Designing an antibody Fv against a bacterial transcriptional activator domain-containing protein

The starting design is a pair of antibody variable domains set against a mostly helical patch of a bacterial transcriptional activator domain-containing protein. Structures and binding changes alike come from computation, not measurement.

Target: MEGKNSNPAGVREAVTNTDLSPAATPQPSEAQSRVLARLLGMADRYRSEDALCQAADICFDLIENHEHSPEAGRAREHLMEIAEHYENGGQRRLARHLYERLL

Starting design: VH: EVQLVESGGGLVQPGGSLRLSCAASGFTSNNAEMHWVRQAPGKGLEWVAYIHPSPPFTDYADSVKGRFTISADTSKNTAYLQMNSLRAEDTAVYYCARIDSYKSGGRIIEDTYWGQGTLVTVSS VL: DIQMTQSPSSLSASVGDRVTITCRASQDVKDELAWYQQKPGKAPKLLIYSASSLQSGVPSRFSGSGSGTDFTLTISSLQPEDFATYYCQQDRSFPFTFGQGTKVEIK

This is the structural model for those sequences.
Amino acid sequence: MEGKNSNPAGVREAVTNTDLSPAATPQPSEAQSRVLARLLGMADRYRSEDALCQAADICFDLIENHEHSPEAGRAREHLMEIAEHYENGGQRRLARHLYERLL
Amino acid sequence: EVQLVESGGGLVQPGGSLRLSCAASGFTSNNAEMHWVRQAPGKGLEWVAYIHPSPPFTDYADSVKGRFTISADTSKNTAYLQMNSLRAEDTAVYYCARIDSYKSGGRIIEDTYWGQGTLVTVSS
Amino acid sequence: DIQMTQSPSSLSASVGDRVTITCRASQDVKDELAWYQQKPGKAPKLLIYSASSLQSGVPSRFSGSGSGTDFTLTISSLQPEDFATYYCQQDRSFPFTFGQGTKVEIK
Repeated sequence: MEGKNSNPAGVREAVTNTDLSPAATPQPSEAQSRVLARLLGMADRYRSEDALCQAADICFDLIENHEHSPEAGRAREHLMEIAEHYENGGQRRLARHLYERLL
Repeated sequence: EVQLVESGGGLVQPGGSLRLSCAASGFTSNNAEMHWVRQAPGKGLEWVAYIHPSPPFTDYADSVKGRFTISADTSKNTAYLQMNSLRAEDTAVYYCARIDSYKSGGRIIEDTYWGQGTLVTVSS
Repeated sequence: DIQMTQSPSSLSASVGDRVTITCRASQDVKDELAWYQQKPGKAPKLLIYSASSLQSGVPSRFSGSGSGTDFTLTISSLQPEDFATYYCQQDRSFPFTFGQGTKVEIK
């Protein structure tokens, strides 16, 4: 359980890249999926720290550049919540901008 | 006590450039929305540009897109309007406006402040 | 762009009259509609925001109503200092367009 905490036993780039044939390594979509999961985790961390601007930037990167990924779907949910936060705080024009960018 | 002061207006030939400034003083926040609104002599109001400083976001009226750029320096609590490729129809008094939005008593309040304007004349 | 059409373009009224100015949006703007007063040589002054919320310091004879596409500014009893041009503005969708203005003249 803890080992699946998105950080398998010490990432060793040199060992995995040199000793494993590129054809035997994870497929490109799987490797990309791990990178995207790490990005989403950073957005989650930023949100927990109330760094909403930074979280939103990561989420838009996921949505705009990785549109079909599961992480983009979760990023949309995060941005909806961030936009609602700005709207409830009175920054309605910013919230409207965020909503429109999500369409 | 709070004040918005526009500056940088003047006479310029068509095709020229000007940079307008809107200096805010006396405000407790440097992260407010800023707008530019213009009024040609004897005409109505026309919204020109918008900036939210953080997160950064800008937008423009179609009549100025590609020619005008709004920016902000939050450390100076100042917004700018860079106006390039000026045309005779850009002749106007340019106002800056600031909107402070906040909650009070469960309601959203939008305090809006205006400068007194700066004249831009585009003429051969 | 959302077009804002004010009616009438101008009007003349006497002190004490009830004055009504209308504003129509080409698309639904919900309640995100502001009313401004502008006197000659001065910056605009916000009267009403969010369709019906009275700005602090604005006399209670001013009121706003409506939602969606049809909005009204009402001055319940016109005063000499109300001679001005009035503008509506939608601020729901960029660009934040103004109506063409309504000039109110005192007879």

Binder residues are marked HC (heavy chain) or LC (light chain) and numbered sequentially along each chain; unmarked residues are the target's.

The Fv sits over two target arginines. R93 forms salt bridges with HC E33, HC E110 and LC D91, while R92 pairs with HC E110, LC E32 and LC D91. Alongside them, the second heavy-chain binding loop covers C53, L94 and H97.

1. The first round combines HC H52->V, HC P55->I and LC E32->H. The histidine hydrogen-bonds to Q91 and touches L94, the proline meets C53 and L94, and the glutamate pairs with R92. Computed binding drops sharply, and no reliable pose emerges. Losing two polar contacts at once may be responsible, but the substitutions cannot be judged separately.

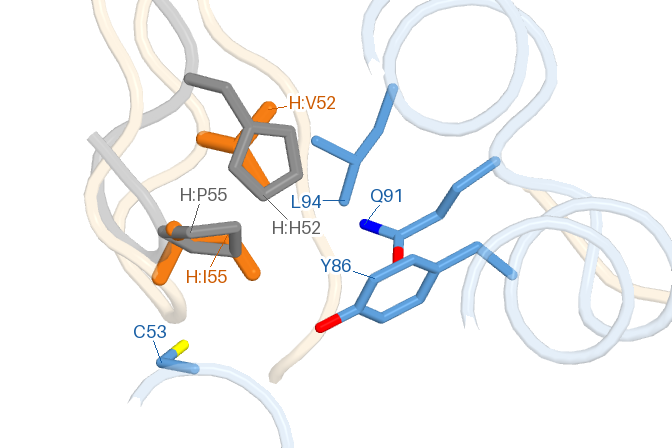
HC P55->I and HC H52->V near C53, Y86, Q91 and L94, with old side chains gray, new ones orange and target residues blue. Only one of the repeated predictions is pictured each time, with dashes for its possible hydrogen bonds; only those that persist from model to model count as bonds in the text.

2. LC F94->K replaces a phenylalanine that has no steady target contact. Predicted binding is essentially unchanged. The lysine only grazes H97 and E100. Elsewhere, HC K103 gains contacts with N88 and G89 while LC D91 loses its bonds to R92, changes that may offset each other.

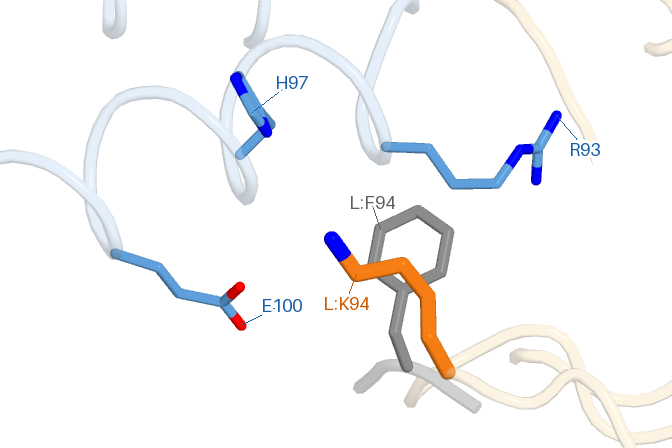
LC F94->K with R93, H97 and E100.

3. The same idle phenylalanine gains a hydroxyl through LC F94->Y. This is predicted to be tolerated, with no real gain. The tyrosine just brushes H97, and the starting design remains the running best.

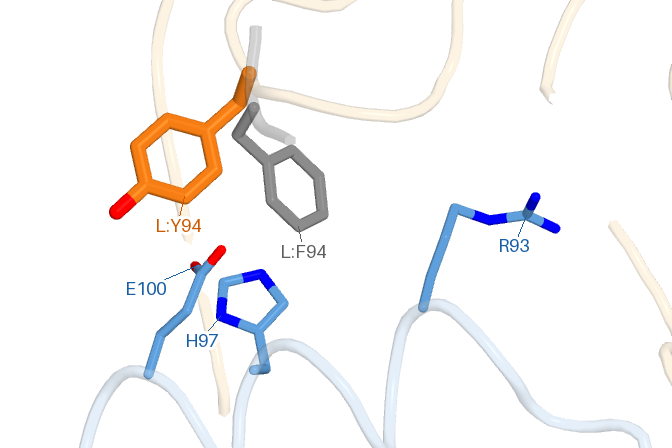
LC F94->Y with R93, H97 and E100.

4. HC H52->Y, HC P55->F and HC T112->A come together. The histidine touches Q91 and L94, the proline C53 and L94, and the threonine nothing consistently. The design is predicted to bind better and becomes the running best. The pose shifts: HC Y52 rests against L94, HC F55 adds Y86 to the proline's contacts, and HC A112 makes none. Fuller coverage of this hydrophobic patch plausibly outweighs two lost salt bridges to R92, though no one substitution can take the credit.

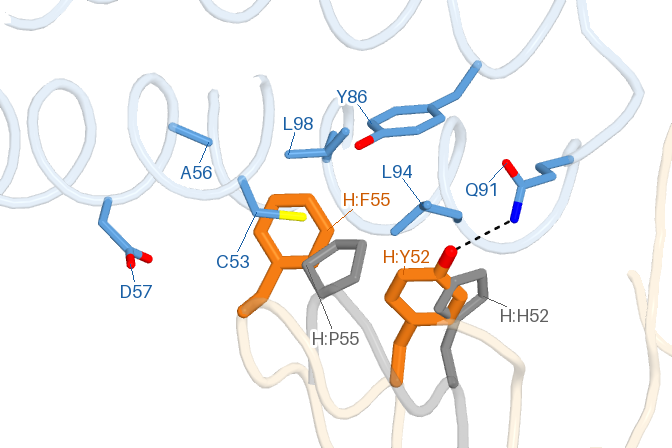
HC P55->F and HC H52->Y with target residues including C53, Y86, Q91 and L94.

5. LC R92->D reverses the charge of an arginine that lies near the similarly charged R96 and makes a backbone hydrogen bond with it. The change is computed to be unfavorable. The aspartate keeps that bond and adds a salt bridge to R96, so the local contacts do not explain the result. The cost may lie elsewhere, as HC S101 loses Q91 and R93 and HC K103 loses packing with N88.

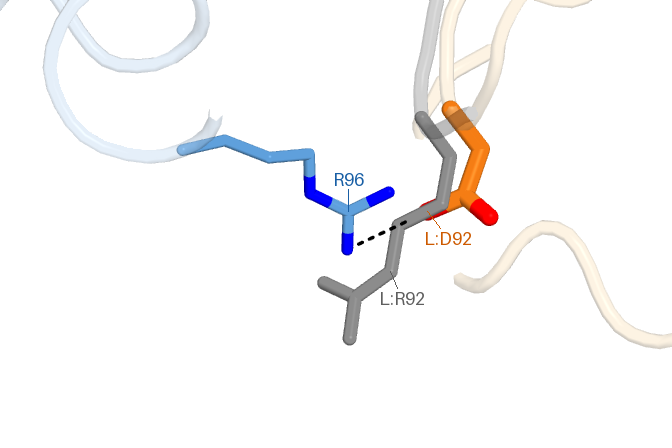
LC R92->D beside R96.

6. HC Y52->R exchanges the ring lying against L94 for a long, charged side chain. Computed binding holds about level, and the tyrosine stays. The arginine still touches L94 and hydrogen-bonds to Q91, suggesting that a ring is not essential here.

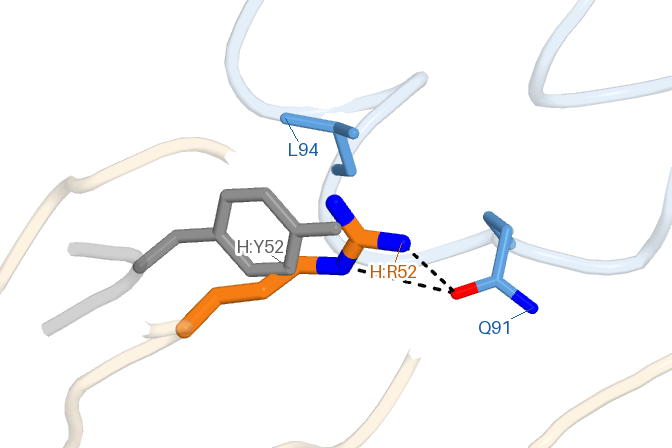
HC Y52->R with Q91 and L94.

7. This round joins HC Y52->F, HC S101->R and HC Y102->D. The first position touches L94, the serine meets Q91 and hydrogen-bonds to R93, and HC Y102 skims G89 and G90. The combination is predicted to be severely damaging, leaving no dependable pose. An arginine placed beside R93 could be repelled, but that is only one possible cause.

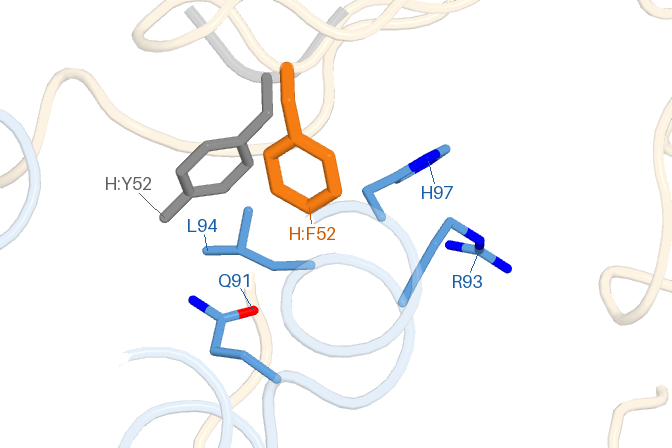
HC Y52->F with Q91, R93, L94 and H97.

8. HC F55->V shrinks the side chain that spans C53, Y86 and L94. The design is predicted to bind worse. Valine keeps C53 and Y86 but, unlike the original proline, misses L94, and two restored salt bridges to R92 do not compensate. The phenylalanine's reach across the patch appears to matter.

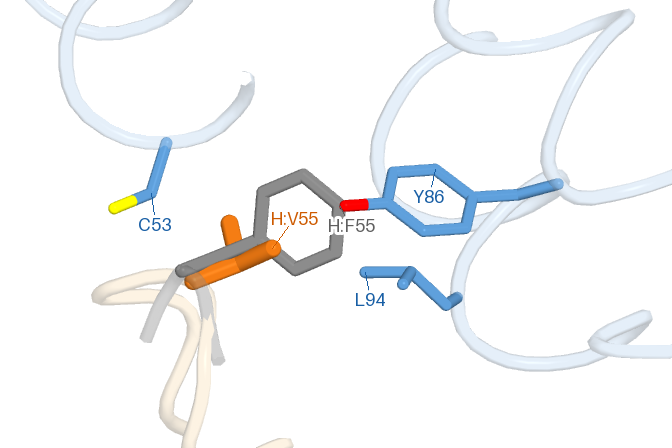
HC F55->V with C53, Y86 and L94, the old binder overlaid on the new pose.

9. HC F57->Q is paired with LC D91->E. The phenylalanine contacts F60, L94, H97, L98 and R101, and the aspartate forms a salt bridge with R93. Computed binding goes down. The glutamate preserves that bridge, whereas the glutamine retains only H97, making lost hydrophobic packing the likelier cause.

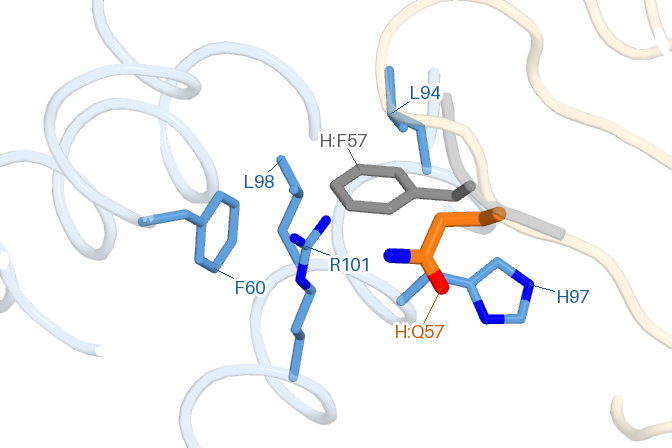
HC F57->Q with F60, L94, H97, L98 and R101.

10. LC F94->K returns, now on the round 4 design, where the phenylalanine lightly brushes H97. It is predicted to stabilize the complex and is carried forward. The lysine hydrogen-bonds to H97 and forms a salt bridge with E100, while LC E32 pairs with R92 again. The shifted pose probably lets the lysine engage partners it only grazed in round 2.

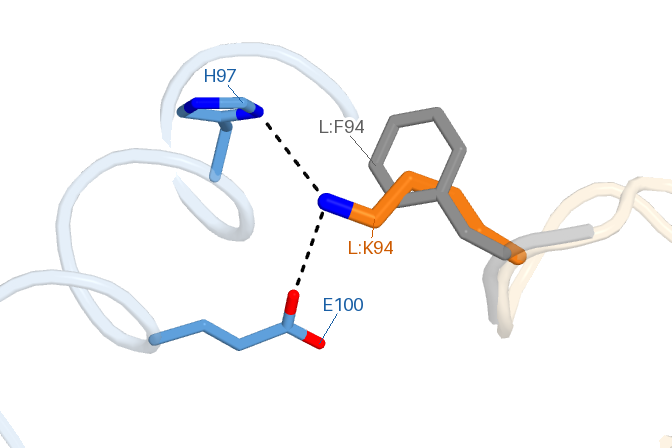
LC F94->K with H97 and E100.

11. The substitutions are HC I99->V, HC Y102->F and HC E110->F. The isoleucine skims R93, the tyrosine skims G89 and G90, and the glutamate forms a salt bridge with R93. The design is predicted to bind far worse. Neither HC V99 nor HC F110 holds a steady contact, and HC F102 only grazes G89. The missing salt bridge is the leading suspect.

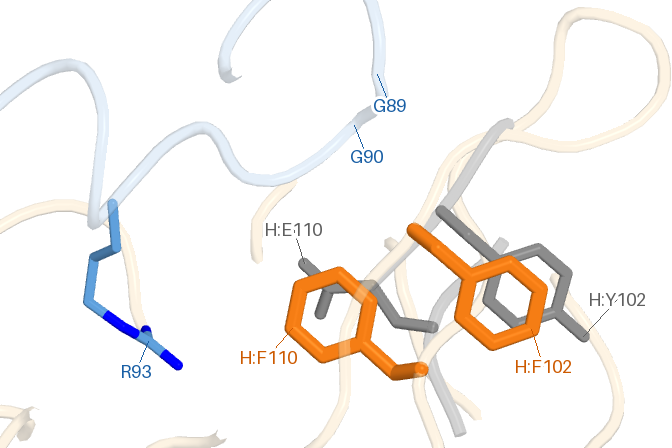
HC Y102->F and HC E110->F with G89, G90 and R93.

12. HC R107->K swaps one positive residue for another at a position without steady target contact. The swap is computed to be neutral and is not kept. The lysine likewise stays clear of the target, which probably explains the indifference.

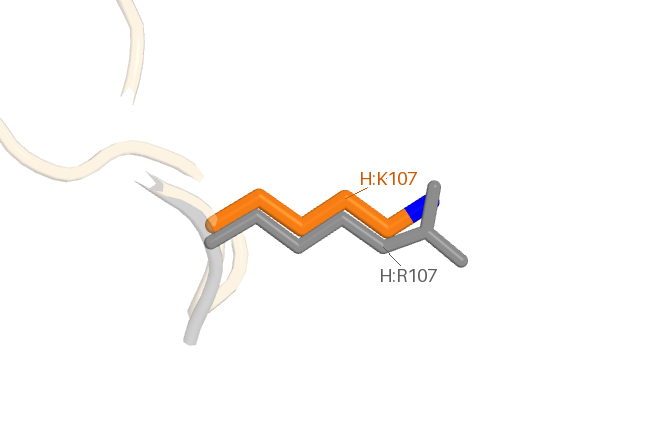
HC R107->K, with no target residue close enough to draw.

13. HC S54->W, HC S101->D and HC Y102->S alter residues that respectively touch C53, engage Q91 and R93, and skim G89 and G90. The trio is predicted to destabilize the complex substantially. All three keep their partners, and the aspartate even forms a salt bridge with R93. However, HC Y52 loses its hydrogen bond to the L94 backbone and HC F57 leaves L94, perhaps because the bulky tryptophan disturbs their loop.

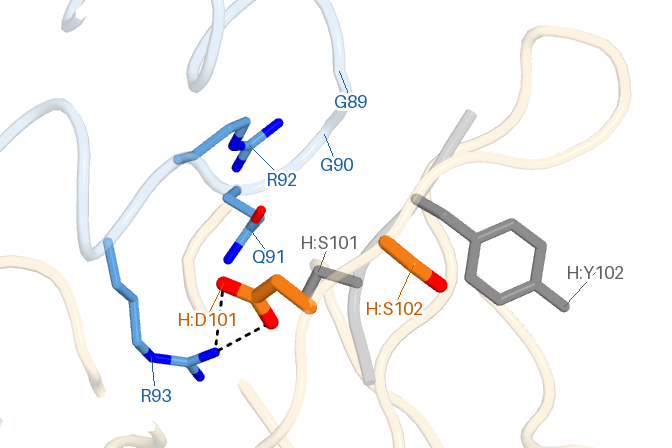
HC S101->D and HC Y102->S with G89, G90, Q91, R92 and R93.

14. HC Y50->A and HC F57->H change two aromatics. The tyrosine lies against H97 and hydrogen-bonds to it, and the phenylalanine covers F60, L94, H97 and L98. The pair is computed to be unfavorable. Alanine makes no steady contact and histidine keeps only H97, so either loss could contribute.

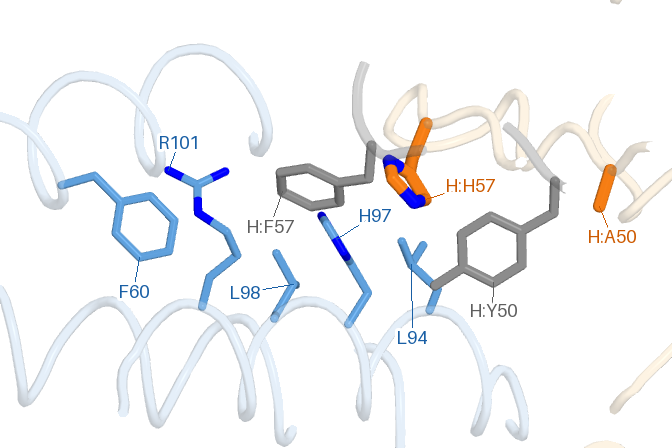
HC F57->H and HC Y50->A with F60, L94, H97, L98 and R101.

15. On its own, HC E110->L replaces the glutamate paired with R93. Computed binding falls steeply. Leucine finds no steady partner, and several contacts elsewhere disappear. Together with round 11, this suggests that R93 needs a negative charge here, which a hydrophobic side chain cannot supply.

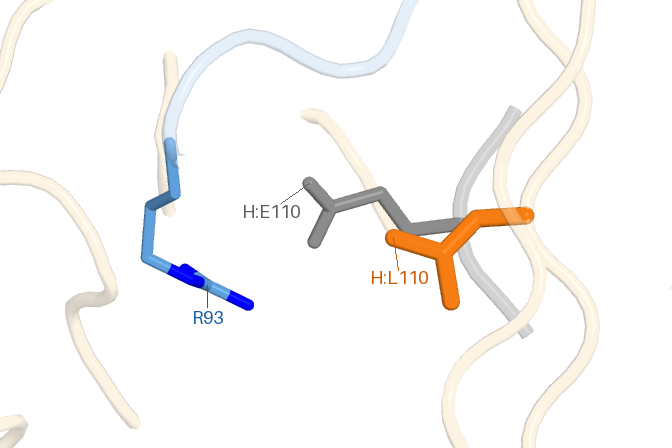
HC E110->L beside R93.

16. HC F57->I accompanies HC S101->H. The ring covers F60, L94, H97 and L98, while the serine engages Q91 and R93. The result is predicted to be strongly damaging. The histidine contacts G90 and Q91 but not R93, and the isoleucine reaches only H97. Hydrophobicity alone seems unable to reproduce the ring's coverage, though the histidine may share the blame.

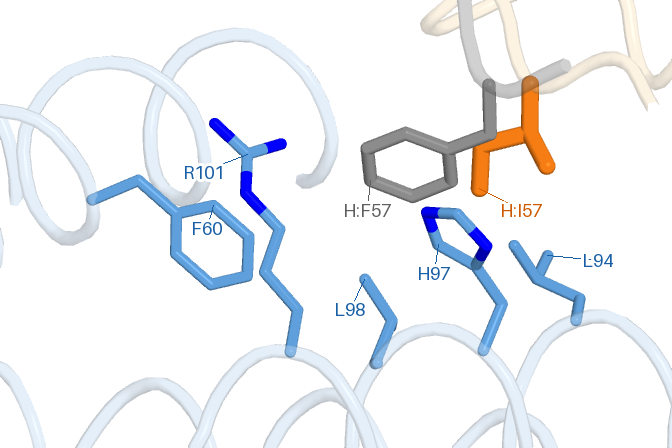
HC F57->I with F60, L94, H97, L98 and R101.

17. HC S29->I and HC P56->D change two residues with no steady target contact. The pair is predicted to be advantageous and joins the running best. Neither new side chain engages the target, so the contacts leave the gain unexplained. An effect on loop shape is conceivable.

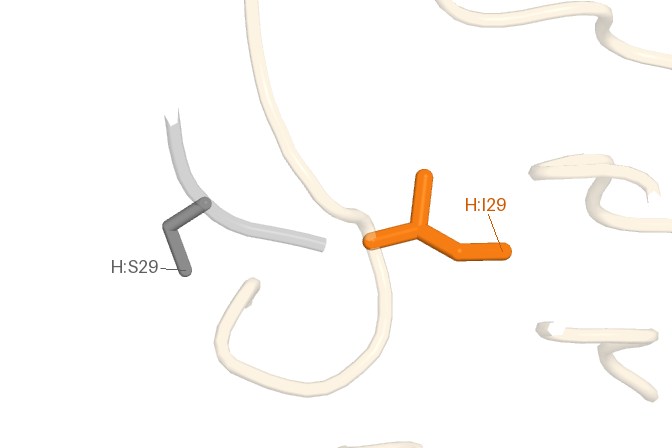
HC S29->I, with the old binder overlaid on the new pose and no target residue near enough to draw.

18. HC P53->Q, HC I99->H and LC K94->F are made together. The proline has no steady contact, the isoleucine skims R93, and the lysine bonds to H97 and E100. Computed binding goes down a long way. The glutamine makes no contact, the histidine forms a backbone hydrogen bond with R93, and the phenylalanine touches H97 without either of the lysine's bonds. Those losses probably contribute, as may HC Y50 leaving H97 and HC Y52 losing its bond to L94.

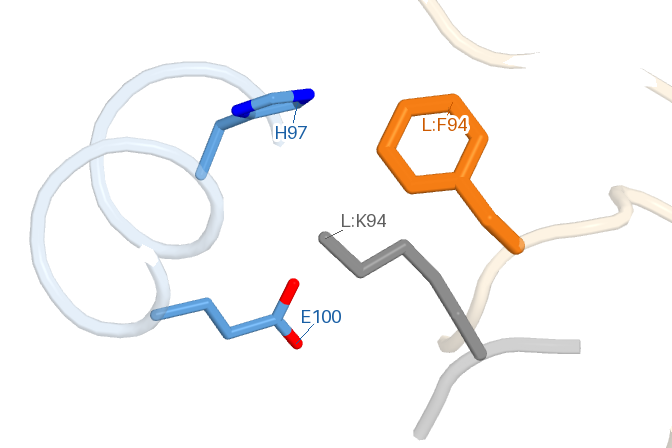
LC K94->F with H97 and E100.

The best design overall comes from round 17. It carries HC S29->I, HC H52->Y, HC P55->F, HC P56->D, HC T112->A and LC F94->K, and is predicted to bind far better than the start, with a confidently modelled interface.

Final design: VH: EVQLVESGGGLVQPGGSLRLSCAASGFTINNAEMHWVRQAPGKGLEWVAYIYPSFDFTDYADSVKGRFTISADTSKNTAYLQMNSLRAEDTAVYYCARIDSYKSGGRIIEDAYWGQGTLVTVSS VL: DIQMTQSPSSLSASVGDRVTITCRASQDVKDELAWYQQKPGKAPKLLIYSASSLQSGVPSRFSGSGSGTDFTLTISSLQPEDFATYYCQQDRSKPFTFGQGTKVEIK

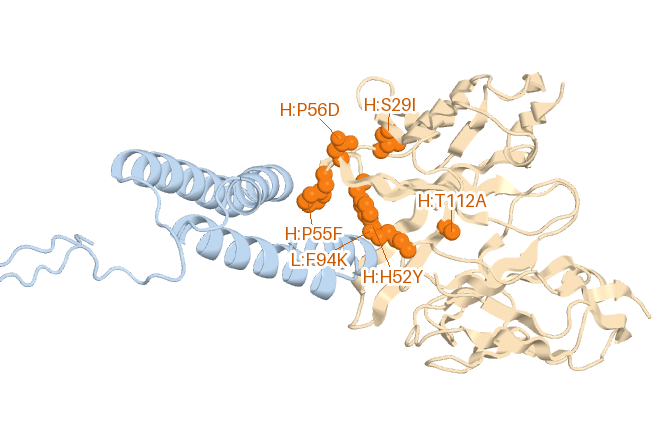
The whole final complex, with the target pale blue, the binder pale orange and side chains that differ from the start as orange spheres.

For this target, the predictions favor acidic side chains around the arginines. HC E33, HC E110 and LC D91 surround R93, with HC E110 the best supported, while LC D31 and LC E32 meet R92. They also favor broad aromatic coverage of the hydrophobic patch, with HC F55 over C53, A56, Y86 and L94, and HC F57 over F60, L94, H97 and L98. HC Y50 hydrogen-bonds to H97, HC position 52 accepts tyrosine or arginine against L94, and a lysine at LC position 94 helps when the pose lets it reach H97 and E100.

The predictions argue against a hydrophobic residue at HC position 110 and against shrinking HC F55. Replacements of HC F57, HC S101 or HC Y102 also fare poorly, although they are only tested alongside other substitutions. Nor is an added salt bridge enough by itself: designs that gain one but give up contacts elsewhere can still be predicted to bind worse.